# Fitting a minibinder to a Crp/Fnr family regulator

A tyrosine, offering both an aromatic ring and a hydroxyl group, sits near one end of a long helical binding site on this Crp/Fnr family transcriptional regulator from Eubacteriales. The binder was a 72-residue miniprotein. All structures shown here, and every gain, loss or neutral effect, were computational estimates rather than measurements.

Target sequence: MNREISFYQYLTPEEQDLLDRSMQQVPCRKSQVVHRHGDSCVGLIFVRKGRLAFSILSEEGREITVFRIEKGESCILSAACVLQSLEFESHITAEVNSEIAILPAPTLSQLMNSNPDVERLVYKQAVIQYSGVLRTMQQIIFLSLEKRLATFLLEESQRRQSPSFSATHEQIARYIGSSREVVTRMLNQFAGRGIVSLGRGTVTVLDPEALEDVLM

Starting binder: NKEEFDQAAVDALFGPDGRSLDLAALEEFVVAAIEDKIDEVKHGDDDDDDDDETAVERAQRVLQRVLDRLDQ

Modelled complex:
Amino acid sequence: MNREISFYQYLTPEEQDLLDRSMQQVPCRKSQVVHRHGDSCVGLIFVRKGRLAFSILSEEGREITVFRIEKGESCILSAACVLQSLEFESHITAEVNSEIAILPAPTLSQLMNSNPDVERLVYKQAVIQYSGVLRTMQQIIFLSLEKRLATFLLEESQRRQSPSFSATHEQIARYIGSSREVVTRMLNQFAGRGIVSLGRGTVTVLDPEALEDVLM
Amino acid sequence: NKEEFDQAAVDALFGPDGRSLDLAALEEFVVAAIEDKIDEVKHGDDDDDDDDETAVERAQRVLQRVLDRLDQ
């Protein structure tokens, strides 16, 4: 089902055949490492089902999620072998059972060389993903944990188009670079202020304006 | 002037043909912006003046210009 890839419709029939012959379908179990820093470049990763996370390890050894790759989205950073000049470990993992497809880097290069629309779309995605890395590193270095939690809650609500979403306190801790215990304490403080409500494995944002005030 | 610096930064991210993005240069640009921000904080060079941009804000502005150019 390669038609779901955003640039597929811009490919000539010969280019579509090349992509179709080269795509590798890969099932991934929850928590499976798809790519680690230091591995050979895999290529462009497309998520057919499930969800991947691109993460780094902090100096304290905590996992920090930089961005997620949702169903229908691609990761280009795995094709460019990027972040090699930043001396920290990174990896791509499956957050849930997932089905992905991998377009090998040499084939991606061939398509970019022959098709200006593919080239432009790949470059745009690379800039967007690098901009996300820059933003996440700024948050890690400079925002307090309370501000990072408030940012996560607002962004997750927007991403899910819902004030309510599934996230365990352990998952949130990985997203903001903290511990489960600290996240639980901060969420309980927000709940006591009427900013959120907490359920089993769920968080509901009750007062998004109060979260925006925390960011001030 | 700020426009001249922005244009030079954008041009440096493209290859000789002016249309192909240099992905290695993009990575180096992002890394340099992070390092500059760390230096700003570590050495107390942060300027509280509302008119001054941080290194990260400058980098994001340049990356937006790159996106705009790619849309042309």
């Amino acid at each position: 089902m390669n038609r779901e890839i955003s640039f597929y419709q811009y490919l000539t029939p010969e280019e579509q055949d090349l992509l179709d012959r080269s795509m590798q379908q890969v099932p991934c179990r929850k928590s499976q490492v798809v790519h680690r820093h230091g591995d050979s470049c895999v290529g462009l990763i497309f998520v057919r089902k499930g969800r991947l996370a691109f993460s780094i390890l902090s100096e304290e050894g905590r996992e920090i999620t930089v961005f997620r790759i949702e169903k229908g989205e691609s990761c280009i950073l795995s094709a460019a072998c990027v972040l090699q000049s930043l001396e920290f470990e990174s990896h791509i993992t499956a957050e849930v059972n997932s089905e992905i497809a991998i377009l090998p880097a040499p084939t991606l290069s061939q398509l970019m060389n022959s098709n200006p629309d593919v080239e432009r779309l790949v470059y745009k995605q690379a800039v967007i993903q690098y901009s996300g890395v820059l933003r996440t590193m700024q948050q890690i270095i400079f925002l307090s944990l309370e501000k990072r939690l408030a940012t996560f809650l607002l962004e997750e609500s927007q991403r899910r188009q819902s004030p309510s979403f599934s996230a365990t306190h352990e998952q949130i801790a990985r997203y903001i670079g903290s511990s489960r215990e600290v996240v639980t304490r901060m969420l309980n403080q927000f709940a006591g202020r009427g900013i959120v409500s907490l359920g089993r494995g769920t968080v509901t944002v009750l007062d998004p304006e109060a979260l925006e005030d925390v960011l001030m | 002037n700020k426009e001249e610096f922005d244009q030079a930064a954008v041009d440096a991210l493209f290859g000789p043909d002016g249309r192909s993005l240099d992905l290695a240069a993009l990575e180096e640009f992002v890394v340099a912006a992070i390092e500059d921000k760390i230096d700003e904080v570590k050495h107390g060079d942060d300027d509280d003046d509302d008119d001054d941009e941080t290194a990260v804000e400058r980098a994001q502005r340049v990356l937006q210009r790159v996106l705009d150019r790619l849309d042309q």

That tyrosine is the target's Y123. The binder initially lay with its second and third helices along the stretch from Y123 to F142, also reaching the target's V82 and L86. Each trial mutated the binder and was compared with the working design, the best one up to that point.

## 1. L70N

L70N made the modelled interface deteriorate sharply. In helix 3, leucine had rested against the target's Y123 and K124, whereas the asparagine variant could not be placed reliably. A shorter, polar side chain probably made a poor partner for the ring and the lysine's hydrocarbon stem.

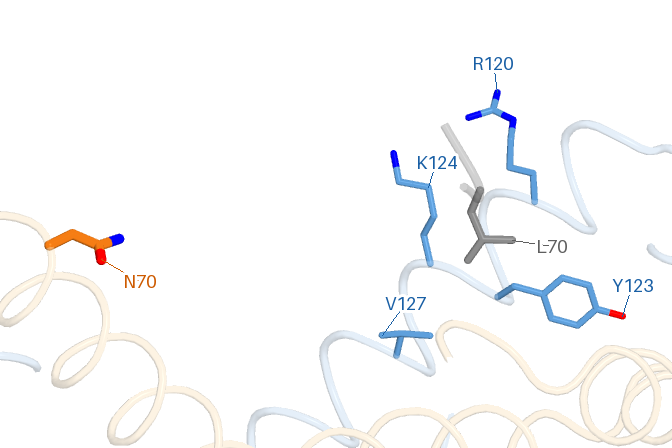
L70N laid onto the earlier pose near Y123 and K124, with the old side chain gray, the new one orange and target residues blue. These views use one predicted model apiece and draw its polar contacts as dashes; some don't hold up in repeat predictions, and the text doesn't count them.

## 2. S20D+V66Y

With S20D+V66Y, the binder was much less likely to bind, by the model. Its loop residue S20 had only grazed the target's E119 and Y123, and V66 in helix 3 had grazed V127. No dependable pose remained. Charge repulsion from E119 or crowding by the new tyrosine could have been responsible.

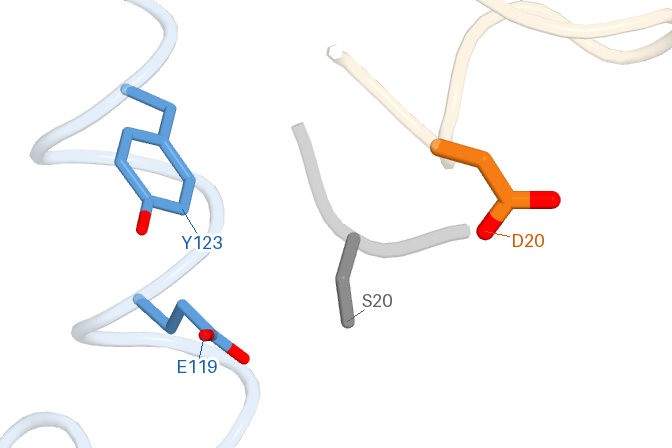
S20D beside the target's E119 and Y123.

## 3. L26K+E27Y

The modelled interface deteriorated severely under L26K+E27Y. In helix 2, L26 had nestled among the target's A126, V127 and Y130, while E27 met V82. The variant's placement was uncertain. Burying a lysine in that nonpolar patch would be costly, although E27Y may have contributed.

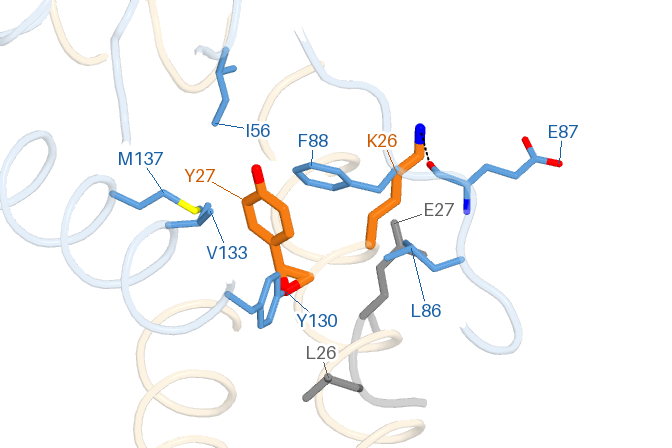
L26K+E27Y with target residues including L86, Y130 and V133.

## 4. K42Q+Q60L

K42Q+Q60L improved the modelled interface and became the working design. In helix 3, Q60 had hydrogen-bonded to the target's S131 and touched L134. Leucine gave up those bonds and lay against S131, L134 and R135. In helix 2, Q42 brushed the target's G177–S179 loop, where K42 had made no lasting contact. Nonpolar packing may have outweighed the lost bonds, but the two mutations were not separated.

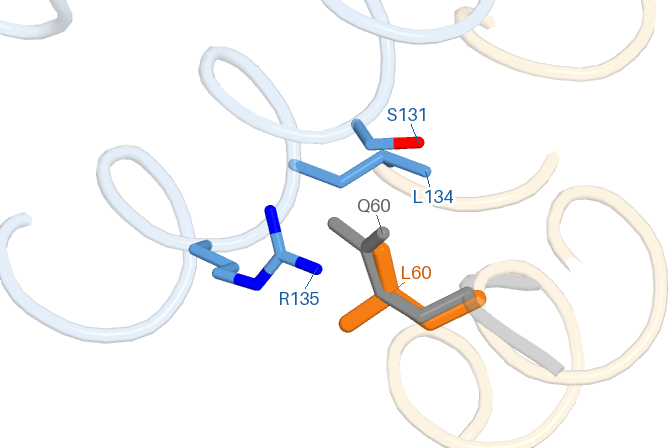
Q60L beside the target's S131, L134 and R135, with the old binder laid onto the new pose.

## 5. L26K+V41G

By the model, L26K+V41G left binding far less likely, and no trustworthy pose emerged. Besides L26's nonpolar patch, the pair disturbed V41 in helix 2, which had touched the target's I141 and L145 and made a backbone hydrogen bond to S178. A second collapse involving L26K cast suspicion on the lysine, though glycine can also destabilize a helix.

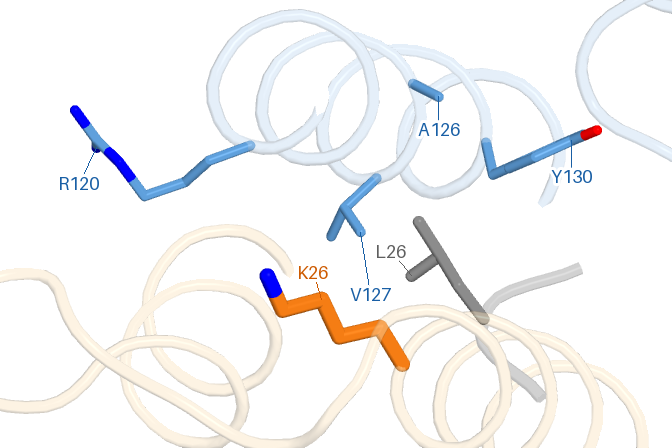
L26K near the target's A126, V127 and Y130.

## 6. L60A

L60A caused a large deterioration in the modelled interface. Alanine kept no stable contact where leucine had spanned the target's S131, L134 and R135. Being nonpolar was apparently not enough here: the side chain also needed reach.

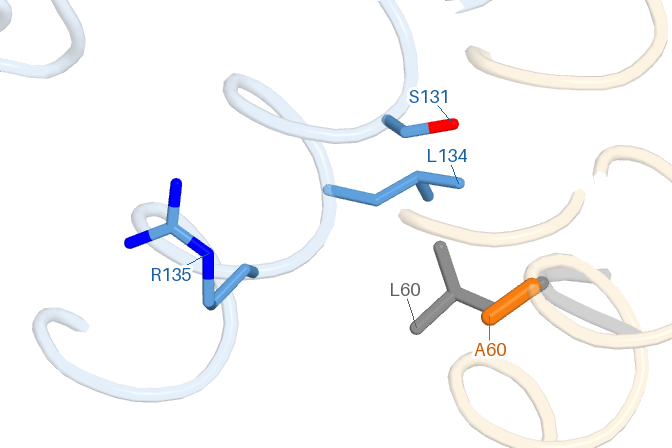
L60A opposite the target's S131, L134 and R135.

## 7. V31H+E40Y

The pair V31H+E40Y was less likely to bind, by the model. In helix 2, V31 had touched the target's V82 and L86, but histidine retained only L86, and the binder's I34 lost L86. Y40 dropped glutamate's faint contact with V182, while the binder's K37 gained I141. A polar ring may have fitted the aliphatic patch poorly, but E40Y shared the uncertainty.

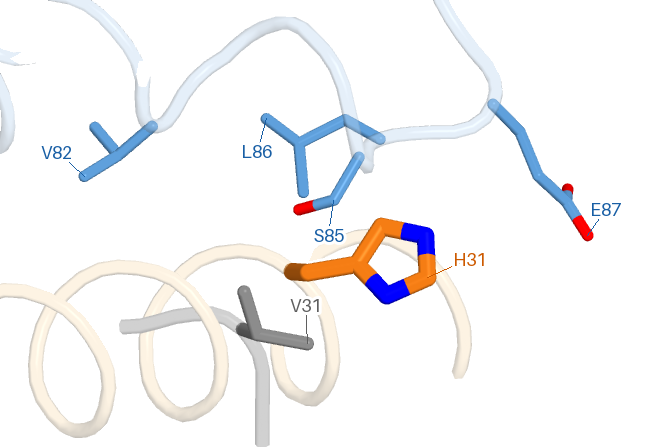
V31H near the target's V82 and L86.

## 8. V41A

V41A left the modelled interface essentially unchanged and was not kept. Alanine held on to the target's L145 but lost I141 and the backbone bond to S178. The binder's K37 picked up I141, perhaps compensating. This tolerance suggested that losing valine's bulk alone did not explain trial 5.

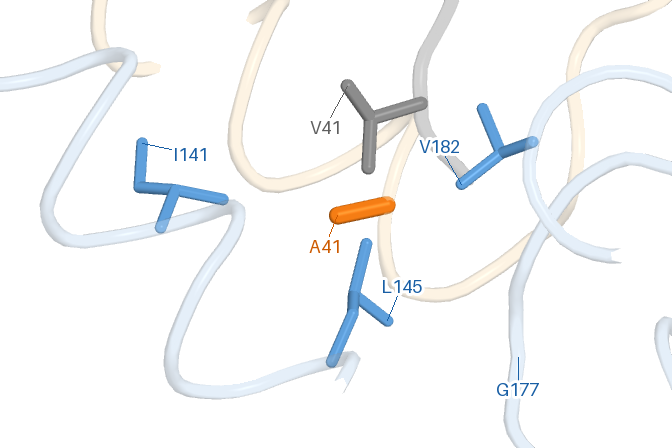
V41A near the target's I141 and L145.

## 9. I34A

After I34A, the model judged binding much less likely. From the middle of helix 2, isoleucine had bridged the target's L86, L134 and M137. Alanine reached only M137, probably leaving a hydrophobic gap that a new contact between the binder's K37 and I141 could not offset.

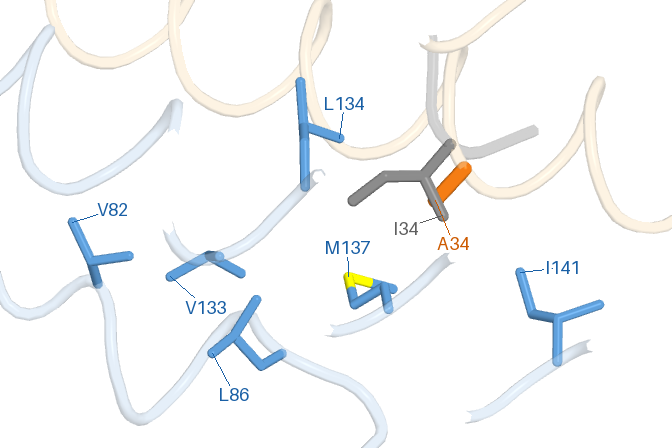
I34A among the target's L86, L134 and M137.

## 10. I34R+D46Y

The modelled interface deteriorated with I34R+D46Y. Arginine kept the target's M137 and formed a salt bridge with E87, but let go of L86 and L134. The binder's V31 also lost L86, while K37 gained I141. Loop position 46 made no sustained contact before or after. The salt bridge seemed an incomplete substitute for isoleucine's packing, although D46Y could have mattered indirectly.

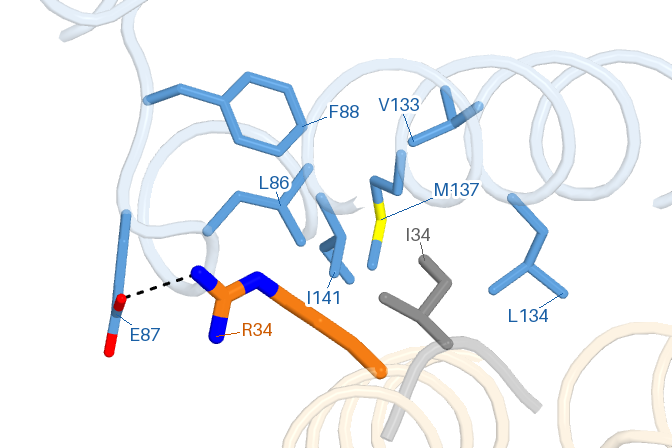
I34R with the target's L86, E87, L134 and M137.

## 11. V30F

V30F made the binder far less likely to bind, by the model. In helix 2, phenylalanine preserved valine's contacts with the target's Y130 and L134 and added V133, but the binder's I34 lost L86. The larger ring may have wedged the helices apart, so an extra contact need not mean a better fit.

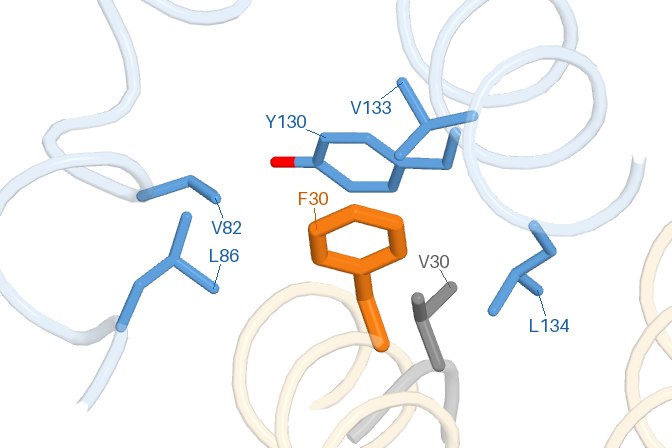
V30F near the target's Y130, V133 and L134.

## 12. L70Q

A steep deterioration of the modelled interface followed L70Q. Leucine's contacts with the target's Y123 and K124 gave way to an unresolved pose. Glutamine is longer than asparagine yet fared similarly, suggesting that length could not replace leucine's nonpolar shape.

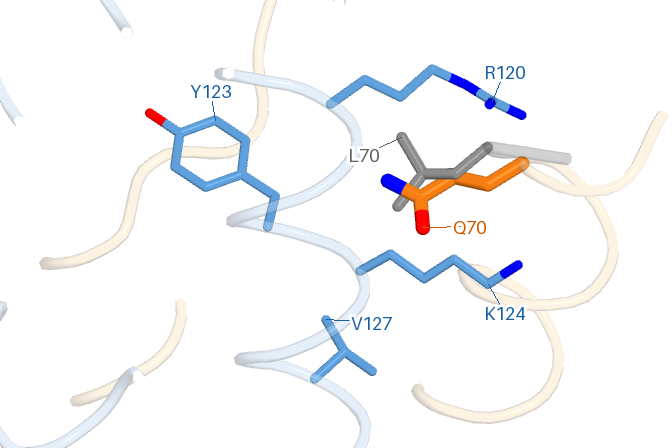
L70Q beside the target's Y123 and K124.

## 13. S20A

S20A lowered the modelled likelihood of binding. Alanine skimmed the target's E119 and Y123 just as serine had, and the binder's distant V31 lost L86. The local contacts did not explain the result.

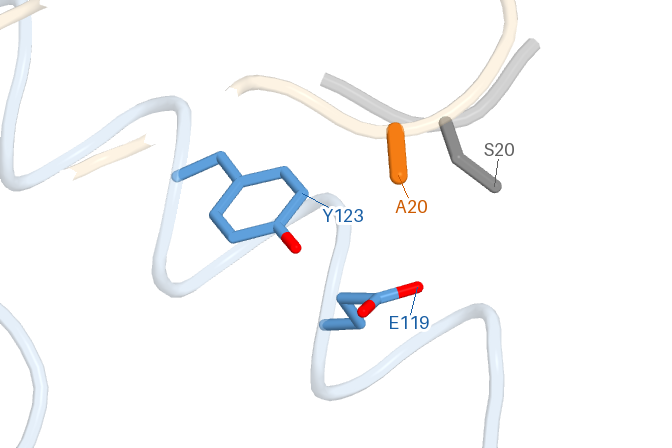
S20A near the target's E119 and Y123.

## 14. L23Y

With L23Y, the modelled interface deteriorated. Early in helix 2, tyrosine kept leucine's contact with the target's Y123, reached S78, and hydrogen-bonded to S78 and Y130. The binder's E27 also bonded to Y130. Elsewhere, however, its I38 lost I141 and its L63 lost S131. Accommodating the ring may have shifted the binder at the expense of distant packing.

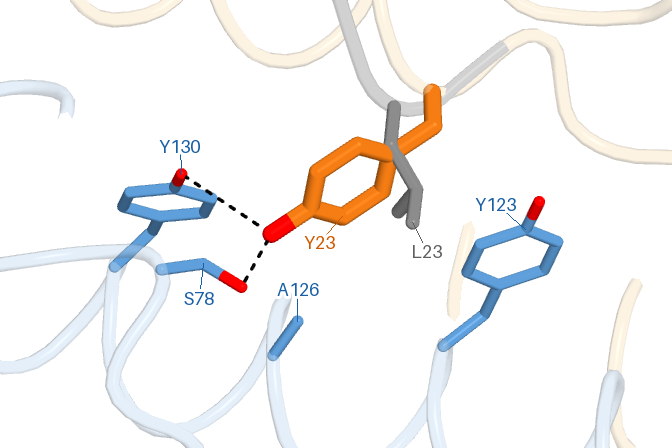
L23Y among the target's S78, Y123 and Y130.

## 15. L21A

L21A made binding more likely, by the model, and was carried forward. Leucine had leaned on the target's Y123 from a loop, whereas alanine only brushed it. The binder's L13 gained a backbone hydrogen bond to Y123, its L26 reached the same tyrosine, and its R19 formed a salt bridge with E119, although L63 lost S131. Removing bulk plausibly let neighbouring residues settle around the ring.

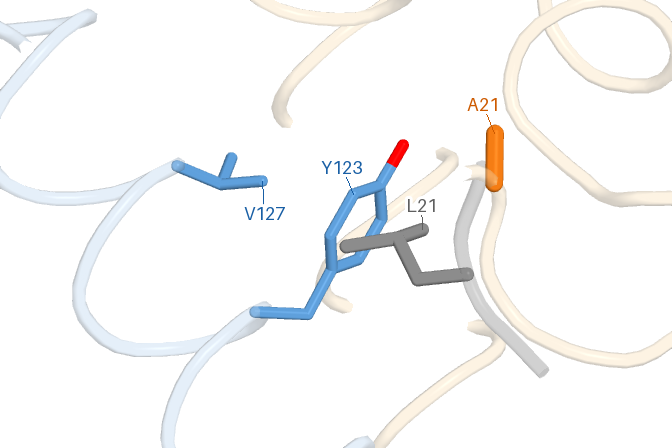
L21A near the target's Y123 and V127.

## 16. D22A+L70V

D22A+L70V brought a major deterioration in the modelled interface, leaving no credible pose. The binder's loop residue D22 had lightly touched the target's Y123, while L70 had met R120, Y123 and K124. Valine is nonpolar but shorter, and less comfortable in a helix. This fitted a preference for leucine, though D22A may also have unsettled the loop.

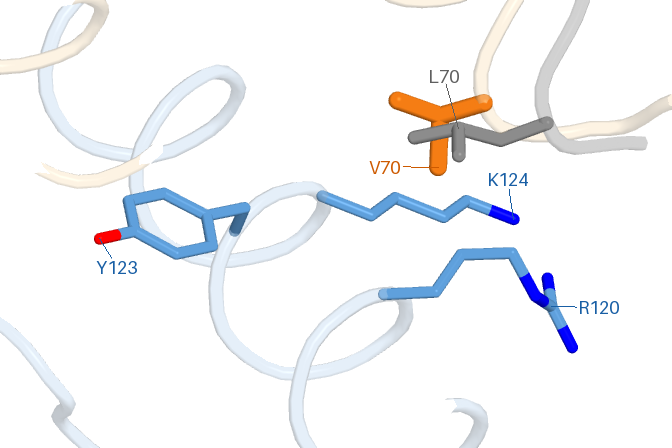
L70V near the target's R120, Y123 and K124.

## 17. K37E

The modelled interface improved with K37E, which joined the working design. In helix 2, glutamate retained lysine's contact with the target's I141 and added a hydrogen bond to Q138, whose amide is a natural donor for a carboxylate. The binder's F14, A21 and V31 gained contacts with Y123, E119 and V82 respectively, while R19 lost its salt bridge. The new bond probably helped, alongside this wider adjustment.

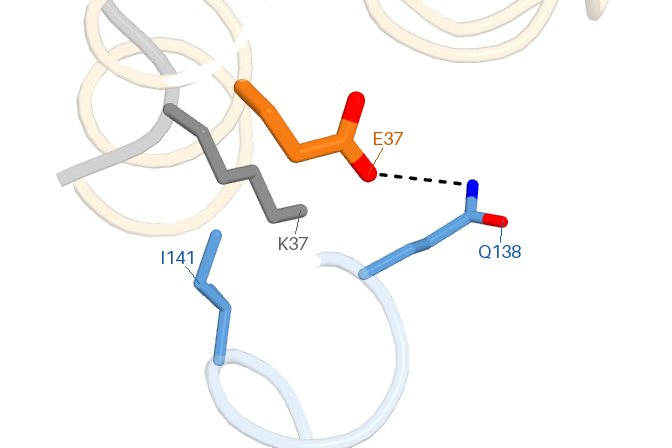
K37E beside the target's Q138 and I141.

## 18. E27P+L60Q

E27P+L60Q was much less likely to bind, by the model. The binder's E27 had lain against the target's V82 and Y130, and L60 against S131, L134 and R135, but the variant's position was doubtful. Proline can disrupt a helix. Since the starting design had tolerated Q60, proline was the likelier cause, though neither mutation was isolated.

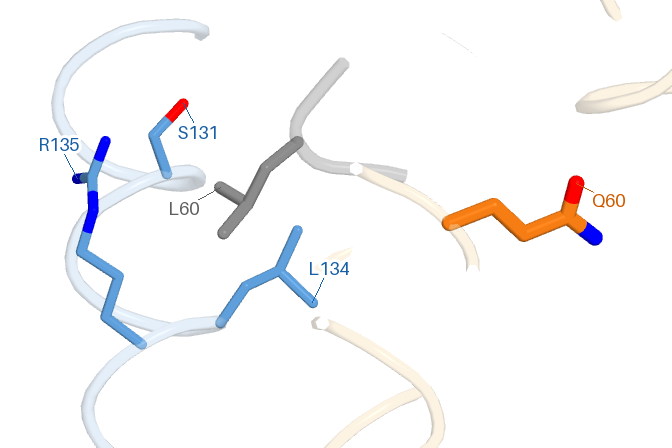
L60Q laid onto the earlier pose beside the target's S131, L134 and R135.

## What the target wants

The best design carried L21A+K37E+K42Q+Q60L. It had a confidently modelled interface and was predicted to be far more likely to bind than the starting design.

Final binder: NKEEFDQAAVDALFGPDGRSADLAALEEFVVAAIEDEIDEVQHGDDDDDDDDETAVERALRVLQRVLDRLDQ

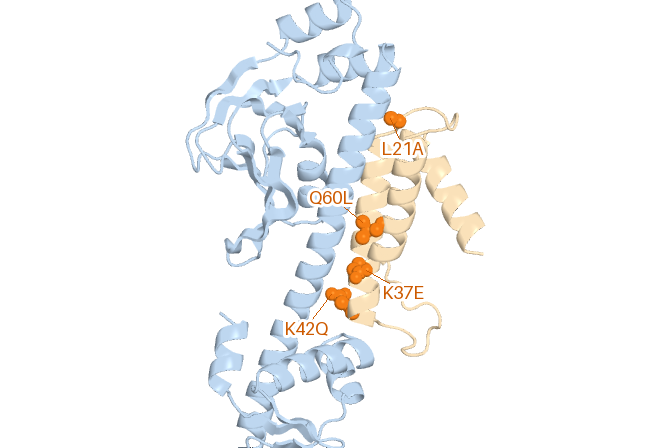
The final complex, with the target pale blue, the binder pale orange and side chains that differ from the start as orange spheres.

The predictions favor well-fitted aliphatic side chains along binder helices 2 and 3. The clearest cases are V30 against the target's Y130 and L134, I34 between L86, L134 and M137, L60 across S131, L134 and R135, and L70 against Y123 and K124. The binder's L26 and V31 also appear worth keeping, though they were only mutated in pairs.

Around that core, the model prefers a small alanine at binder position 21, serine over alanine at 20, and glutamate at 37 to accept a hydrogen bond from the target's Q138. Position 41 tolerates valine or alanine.

The predictions argue against shrinking binder positions 34 or 60, placing polar amides at 70, or adding aromatic bulk at 23 or 30. More tentatively, they disfavor positive charge at 26 or 34 and proline at 27. New polar bonds looked most useful when the surrounding nonpolar packing survived.